The target is a bacterial RNA methyltransferase.

Target sequence: MAYNEFLTDRVSQFFLEKNVSFKIEKMMGGLCFMVDGKMCVGIVRDEIMARIDPDIYTASLLKPGCKEMNFTGRPIKGFVFLTDEATDLDVHLHYWLQLALDFNPKAKASKKRKKR

Starting antibody Fv, with VH and VL each numbered sequentially: VH: QVQLVESGGGVVRPGRSLRLSCAASGFTFSKHDMNWVRQAPGKGLEWVAYIDNDGSYKYYRDSVKGRFTISRDDSKNTLYLQMNSLRTEDTAVYYCARQPEEDEDGTRPLVWLEVWGLGTTVTVSS VL: DIVMTQSPLSLSVTPGEPASISCRSSQSLLLYDAGTLLDWYLQKPGHSPQLLIYLASNRASGVPDRFSGSGSGTEYTLKISRVEAEDVGVYYCMQTMGIPRTFGQGTKLEIK

Folding the sequences together gives this model.
């Protein structure tokens, strides 16, 4: 219990420091941080799931601790899993969280749910 | 007309091999992820294997991993299942099934089995 | 593995009466705002399976509106508002949230 709570606290603190309004929802056997009604980041066991700009997706996969999200089969473009290699240090974690936060306004959603 | 037709089933003894084919017609085969699903006599449906549209990702149920190989030949619009070291518990009707074409932006998994083949029967008995 | 549990396993219904089939998953099938990865199939006697409902609640092309799917989280229901003779067969739920992909045990629908 404490390990997933530790990651949850680190992500929550980042969003609070950035003055980001978010909701945490239980999904997929883990947690999802919803920003503006869209998935921004999630926590599944010991990994962080991040939704990033598709334009930087392929380059991002070359970075340490970043891997495809393909648990349903085909990788979902723009979605990555981040291992502890990517998240152990706050400087690395905050890099990824900021990428997800920067993309979130551009993420596809219904127009009725757009911000902003 | 969209159609999937399996072939290559038969009656074999344990330890033998069979290769199933699934001929696709009426759609752009290379745009669709494909699955094999089987059904033992009098039993329910059981997923066997998956292959994505360009063959980069393949997944198997544990009981067939290392024995079965899913593959595809897009130039022939054909899906394959190579079944080695067959066991009596592999006896089933084998269906191929098509997933939807990837969404335009690729951000949503379209993973349901929208089109099913006719099935081909594999019987493994001594 | 994600376990899918159907109930009842057998159902006998008088024509014109409603039917309800439940499917429970061992974990949530909700994939963010992308949908709920739970599908329903019907296998009529002597035929291949056919898709009825995708993403928990969407009817596949050609499926009559007397079929509806609902549910969220780990609990899902397929309803037939008025059973007809052509609805006889075995109904399966399937999840595609994880690998392996798994089906429920099936629910056999018969006409009383």
């Amino acid at each position: 219990m404490a390990y997933n709570e530790f990651l949850t606290d680190r992500v929550s603190q980042f969003f609070l420091e950035k003055n980001v309004s978010f909701k945490i929802e239980k999904m997929m056997g883990g947690l999802c941080f919803m920003v503006d009604g869209k998935m921004c980041v999630g926590i599944v066991r010991d990994e962080i799931m991040a939704r990033i700009d598709p334009d930087i997706y392929t380059a991002s996969l070359l970075k340490p601790g970043c891997k495809e999200m393909n648990f349903t089969g085909r990788p979902i473009k723009g979605f990555v899993f981040l291992t502890d290699e990517a998240t152990d240090l706050d400087v690395h974690l905050h890099y990824w969280l900021q990428l997800a936060l920067d993309f979130n306004p551009k993420a596809k959603a219904s127009k009725k749910r757009k911000k902003r | 007309q969209v159609q999937l037709v399996e072939s290559g089933g038969g009656v074999v003894r344990p330890g033998r091999s069979l290769r199933l084919s699934c001929a696709a017609s009426g759609f752009t085969f290379s745009k669709h992820d494909m699955n094999w699903v089987r059904q033992a006599p009098g039993k329910g449906l059981e997923w066997v294997a998956y292959i994505d549209n360009d063959g980069s990702y393949k997944y198997y149920r544990d009981s067939v991993k290392g024995r079965f190989t899913i593959s595809r030949d897009d130039s022939k619009n054909t899906l394959y299942l190579q079944m080695n070291s067959l066991r009596t518990e592999d006896t089933a009707v084998y269906y191929c099934a098509r997933q939807p074409e990837e969404d335009e932006d690729g951000t949503r998994p379209l993973v349901w089995l929208e089109v099913w083949g006719l099935g081909t029967t594999v019987t493994v008995s001594s | 593995d994600i376990v899918m549990t159907q109930s009842p396993l057998s159902l006998s219904v008088t024509p014109g009466e409603p039917a309800s089939i439940s499917c429970r998953s061992s974990q949530s099938l909700l994939l963010y705002d992308a949908g709920t990865l739970l599908d329903w199939y019907l296998q009529k006697p002597g035929h291949s399976p056919q898709l009825l409902i995708y993403l928990a609640s969407n009817r596949a092309s050609g499926v009559p509106d007397r079929f509806s799917g609902s549910g969220s989280g780990t609990e899902y229901t397929l309803k037939i508002s008025r059973v007809e003779a052509e609805d006889v067969g075995v109904y399966y739920c399937m999840q595609t949230m994880g690998i392996p992909r798994t089906f429920g045990q099936g629910t056999k629908l018969e006409i009383k």

Nothing here was measured: all structures and effects on binding are a model's predictions.

Problem: How is the predicted thermodynamic favourability of binding affected by VH D105->W/VH T107->V/VL R101->N?

Solution: It goes down sharply, so the starting design remains the baseline. VH D105 forms a salt bridge with target K108, VL R101 hydrogen-bonds to the target T72 backbone, and VH T107 makes only glancing contacts. Removing those charged partners may be the cost, but the variant cannot be placed reliably, so its contacts are unknown.

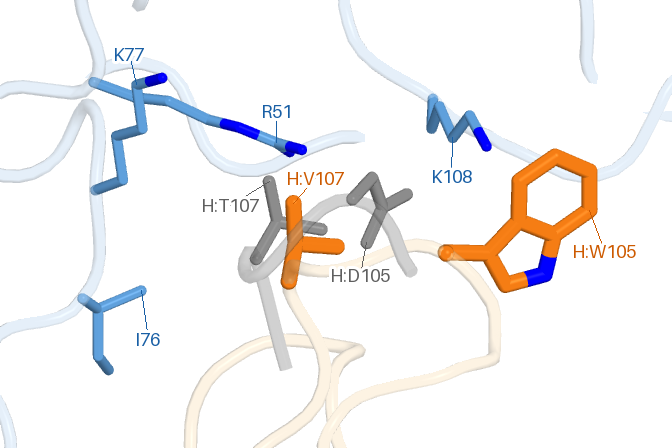
VH D105->W/VH T107->V laid onto the baseline pose, with old side chains gray, new ones orange and target R51, I76, K77 and K108 blue. Throughout, dashed lines are the polar contacts of just the one model drawn; the description keeps to bonds found in a majority of the models.

Problem: What is the expected binding outcome of VH D52->T/VH P100->W/VL M97->V?

Solution: Probably improved binding, and this design becomes the baseline. Where proline had no lasting contact, VH W100 lies against target K114, K115 and R116, whose long, charged side chains can suit an aromatic ring. VH T52 grazes target G73 and R74, while the shorter VL V97 keeps target M28 but loses F71. No replacement can be credited alone.

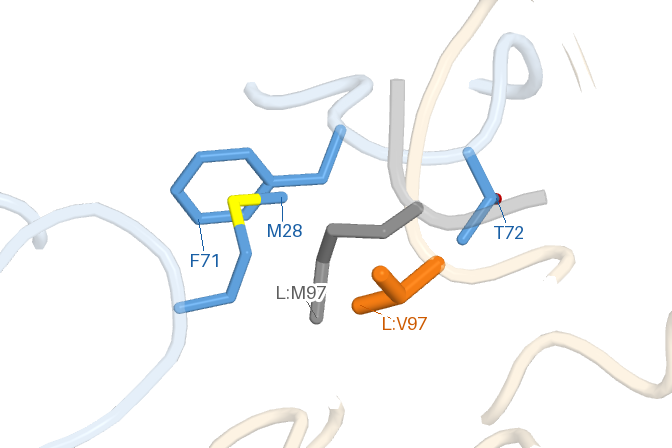
VL M97->V beside target M28, F71 and T72.

Problem: Does VL A34->L strengthen predicted binding to the target?

Solution: Yes, it strengthens modelled binding and joins the baseline. Alanine's backbone hydrogen bond to target S110 gives way to leucine packing against target I76 and F79. Covering this hydrophobic patch plausibly explains the gain, although neighbouring contacts also change, with VH T107 now meeting target P54 and K77.

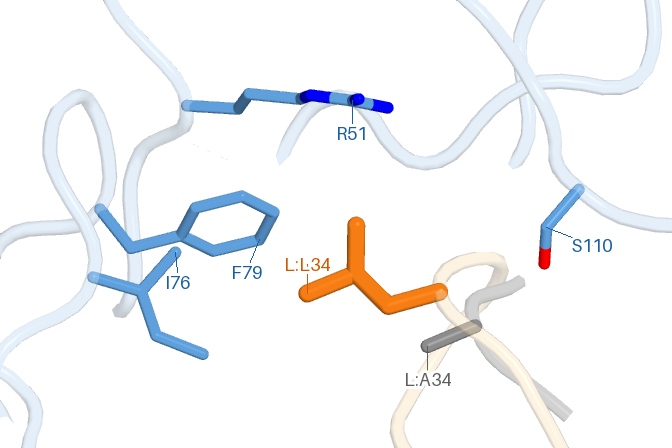
VL A34->L among target R51, I76, F79 and S110.

Problem: How does the computed favourability of binding respond to VH T52->D/VH E102->Y/VL L34->Y?

Solution: It falls steeply, and the baseline stands. VH Y102 rests against target R74 and K77 and hydrogen-bonds to the P75 backbone, but lacks glutamate's salt bridge to R74. VH D52 contacts that arginine without replacing the bridge. VL Y34 trades packing on target I76 and F79 for the backbone bond to S110. Either loss could matter.

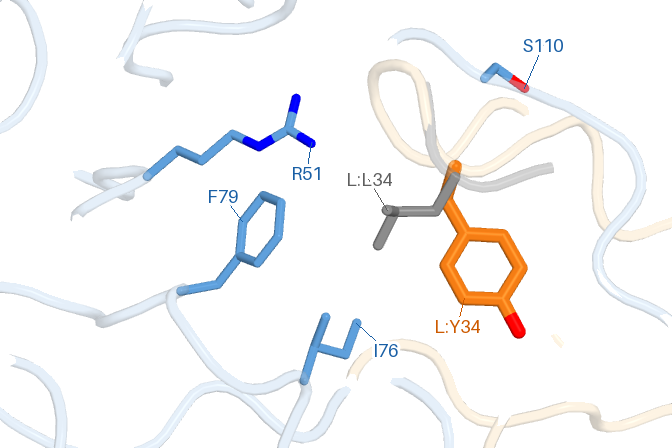
VL L34->Y with target R51, I76, F79 and S110.

Problem: What binding outcome is expected from VH G106->T/VH T107->S/VL G98->Q?

Solution: Probably diminished binding, so none is kept. The backbone hydrogen bond between VH G106 and target K77 disappears. VH S107, a methyl group smaller than threonine, no longer packs against target P54 and K77, and VL Q98 only skims target F71 and T72. The VH loop appears less well seated.

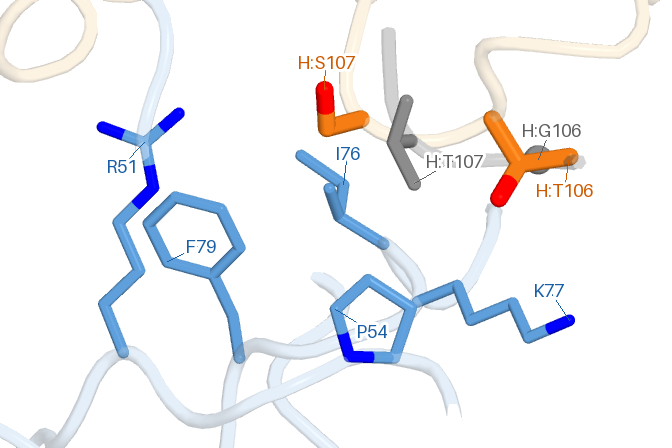
VH G106->T/VH T107->S near target P54, I76 and K77.

Problem: Is VH Y57->K/VL L30->D/VL D33->F predicted to strengthen binding?

Solution: No, predicted binding gets much weaker, and the baseline stays. VL D33 forms a salt bridge with target R51 and hydrogen bonds with M39 and S110. Phenylalanine reaches target M49, M69 and F79 but sacrifices most of that polar network, and the binder shifts. VH K57 gains a salt bridge to target E68, while VL position 30 remains peripheral. The new contacts apparently cannot repay the losses.

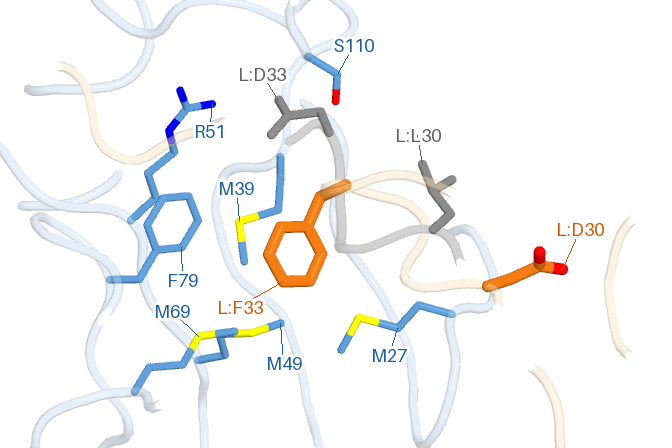
VL L30->D/VL D33->F with target M27, M39, M49, R51 and S110.

Problem: What does VH G106->L do to the modelled favourability of binding?

Solution: It goes down greatly, so glycine stays. Leucine loses the backbone hydrogen bond to target K77 and adds no firm packing, while VL L34 slips off target I76. Glycine may permit a loop shape that is difficult with a side chain.

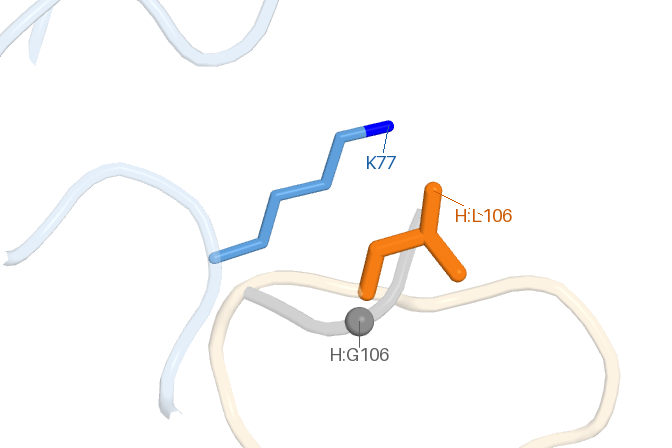
VH G106->L beside target K77.

Problem: What is the expected effect of VH G106->T on binding?

Solution: Probably greatly diminished binding, leaving the baseline unchanged. The backbone bond to target K77 is lost again, and VH T107 leaves target P54. A smaller, polar side chain thus fares like leucine, supporting a need for glycine. The contacts do not explain why this replacement cost less alongside VH T107->S/VL G98->Q.

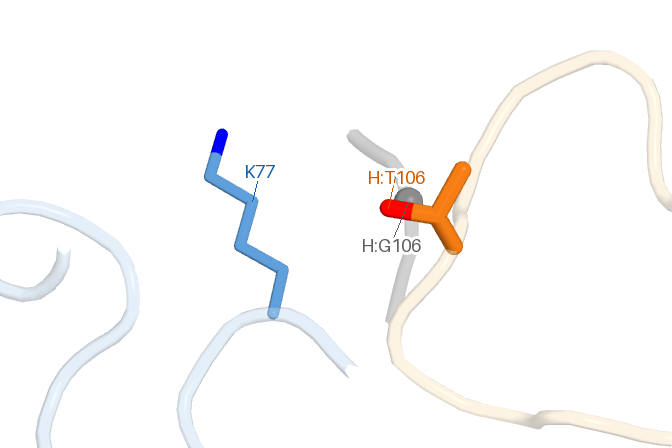
VH G106->T beside target K77.

Problem: Does VH V111->L/VL V97->L/VL G98->K strengthen binding in the model?

Solution: Yes, predicted binding strengthens, and all three enter the baseline. VH V111 only grazed target T72, whereas the longer leucine nestles against T72 and R74. VL L97 keeps the contact with target M28, VL K98 hardly reaches target F71, and VH P109 regains target I76. The added packing is a plausible cause, though no replacement is tested separately.

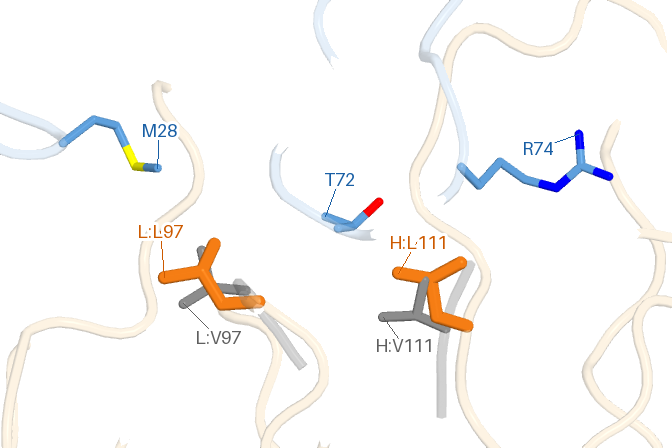
VH V111->L/VL V97->L with target M28, T72 and R74.

Problem: How is the predicted favourability of binding affected by VL Y32->F/VL T96->S/VL L97->V?

Solution: It goes down, and the baseline is retained. VL Y32 sits among target M27, M28, C32, M39, M49, F71 and F79, a sulfur-rich, hydrophobic pocket suited to a ring. Phenylalanine stays there, gaining target M69 but losing M27 and F71. The other replacements keep similar contacts, so altered ring seating may contribute, as may VH L111 parting from target R74.

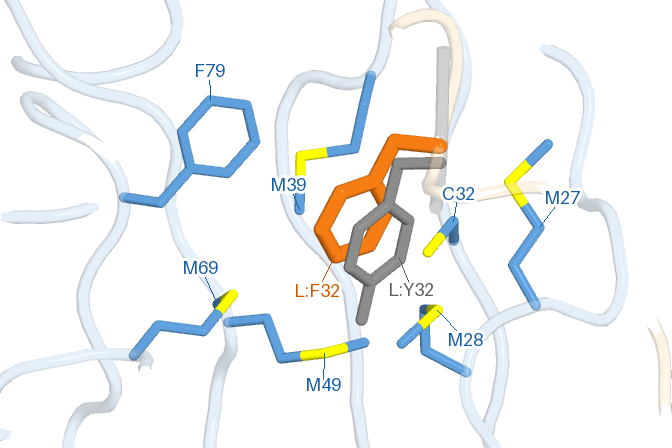
VL Y32->F among target M27, M28, M39, M49, M69 and F79.

Problem: What is the expected binding outcome of VH T107->S/VL Y32->F/VL L97->A?

Solution: Probably much weaker binding, so the design is set aside. VH S107 loses target P54, and VL F32 gains target M69 but loses M28, C32 and F79. VL A97 still touches target M28, though VL L31 no longer does. Trimming three side chains together likely loosens the fit.

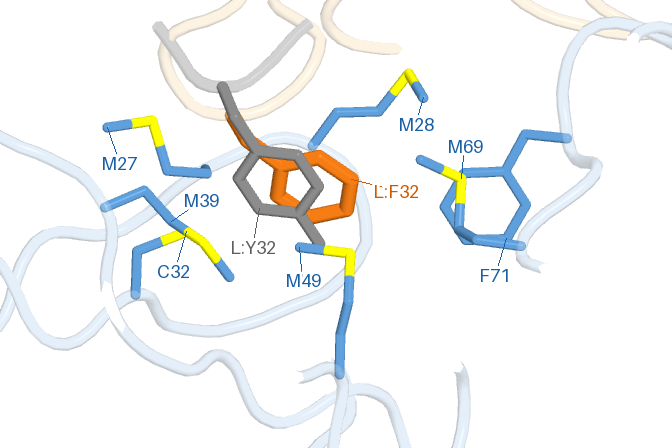
VL Y32->F with target M27, M28, C32, M39, M69 and F71.

Problem: Is binding expected to strengthen with VL L34->M/VL T96->Y/VL L97->Y?

Solution: No, it is predicted to weaken, and the baseline holds. VL M34 keeps target F79 and gains a backbone bond to S110, but releases I76. VL Y97 picks up target F71 as VL Y32 loses it, and VL Y96 remains marginal. Branched leucine may fit VL position 34 better than flexible methionine.

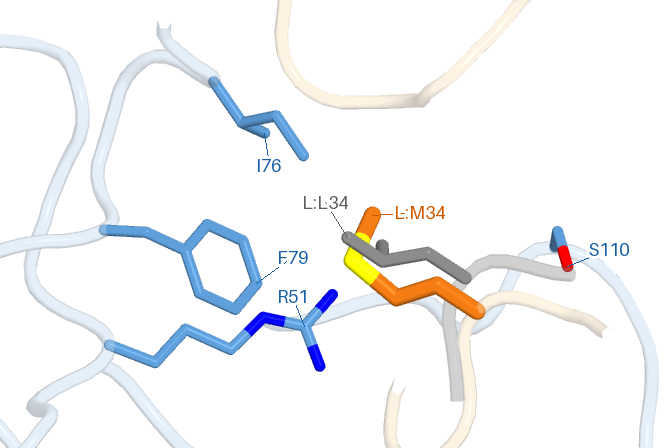
VL L34->M near target R51, I76, F79 and S110.

Problem: How does VH Y50->E/VH T52->Y/VL Y32->R affect the computed favourability of binding?

Solution: It drops far below the baseline, which is kept. Beforehand, VH Y50 rests on target G73, VH T52 on target R74, and VL Y32 in the methionine-rich pocket. The variant has no dependable modelled arrangement. Burying arginine's charge in that pocket would probably be costly, but the VH replacements could also contribute.

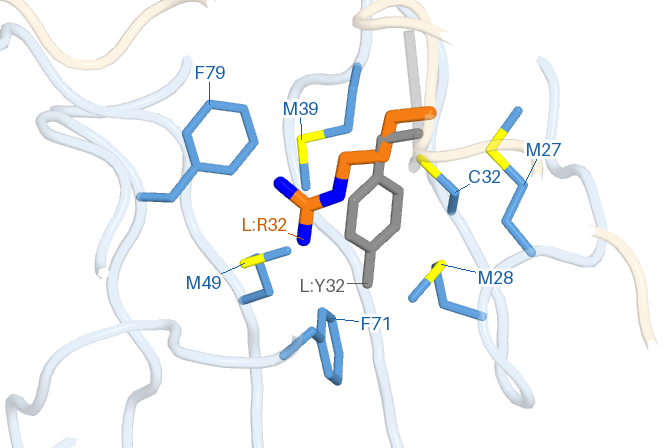
VL Y32->R laid onto the baseline pose among target M28, C32, M39, M49, F71 and F79.

Problem: What binding outcome is expected from VH D33->N?

Solution: Probably severely diminished binding, so aspartate stays. Asparagine is similar in size but neutral, and the salt bridge to target R74 dwindles to a glancing contact. VH N53 also loses its hydrogen bond to that arginine. This lone replacement suggests that the negative charge itself matters.

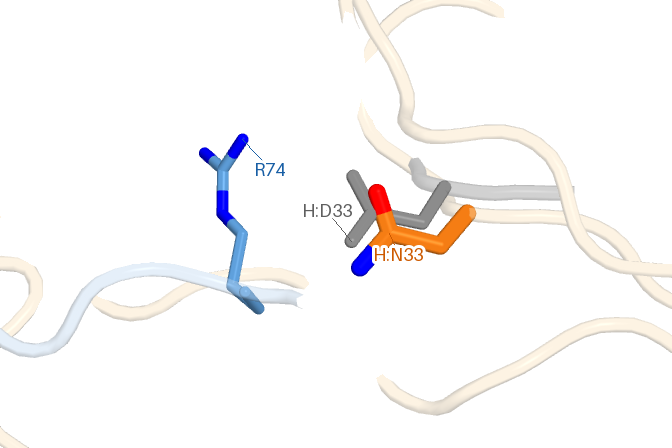
VH D33->N beside target R74.

Problem: Does VH N53->Y/VH G106->Q/VL L31->N strengthen predicted binding?

Solution: No, modelled binding gets far weaker, and none is carried forward. VH Y53 exchanges a hydrogen bond to target R74 for packing, VH Q106 loses the backbone bond to target K77, and polar VL N31 gives up leucine's close fit against target M28. The binder also shifts. Given the single replacements at VH G106, losing glycine could explain much of the decline.

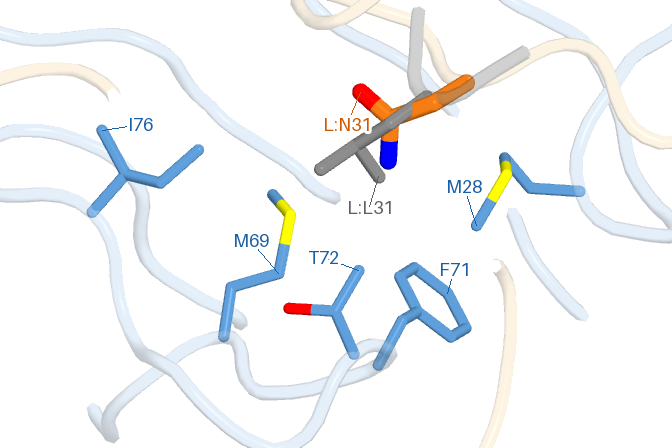
VL L31->N near target M28, F71 and T72.

The best design overall is the last baseline, predicted to bind far better than the start. It carries VH D52->T/VH P100->W/VH V111->L/VL A34->L/VL M97->L/VL G98->K, and its interface is modelled with confidence.

Final sequence: VH: QVQLVESGGGVVRPGRSLRLSCAASGFTFSKHDMNWVRQAPGKGLEWVAYITNDGSYKYYRDSVKGRFTISRDDSKNTLYLQMNSLRTEDTAVYYCARQWEEDEDGTRPLLWLEVWGLGTTVTVSS VL: DIVMTQSPLSLSVTPGEPASISCRSSQSLLLYDLGTLLDWYLQKPGHSPQLLIYLASNRASGVPDRFSGSGSGTEYTLKISRVEAEDVGVYYCMQTLKIPRTFGQGTKLEIK

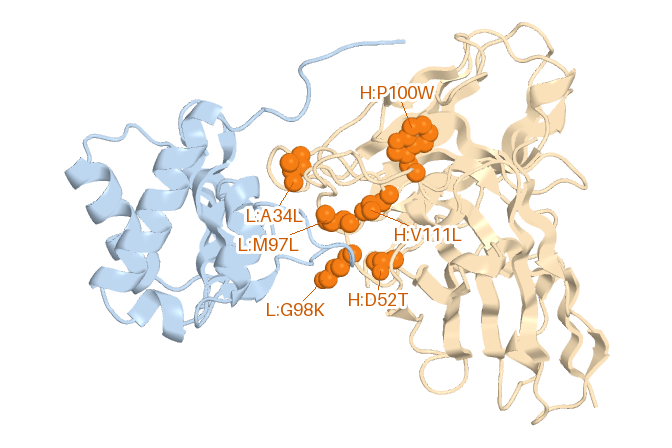
The whole final complex, with the target pale blue, the binder pale orange and side chains that differ from the start as orange spheres.

The predictions favour a binder that surrounds target R74 with acids at VH D33 and VH E102, a hydrogen-bonding partner at VH N53, and packing from VH T52 and VH L111. Tyrosines at VH positions 50, 57 and 59 line the nearby target loop. On the hydrophobic surface, they favour VL Y32 in the methionine-rich pocket, VL L34 against target I76 and F79, and VL L31 and VL L97 against target M28, with VL D33 pairing with neighbouring target R51. VH G106 supplies the backbone bond to target K77, and VH T107 meets target P54.

The clearest things to avoid are a side chain at VH position 106 and loss of the charge at VH D33. Designs with several replacements also argue, less directly, against removing the acids at VH E102 and VL D33, trimming VH T107, or replacing VL Y32 or VL L34.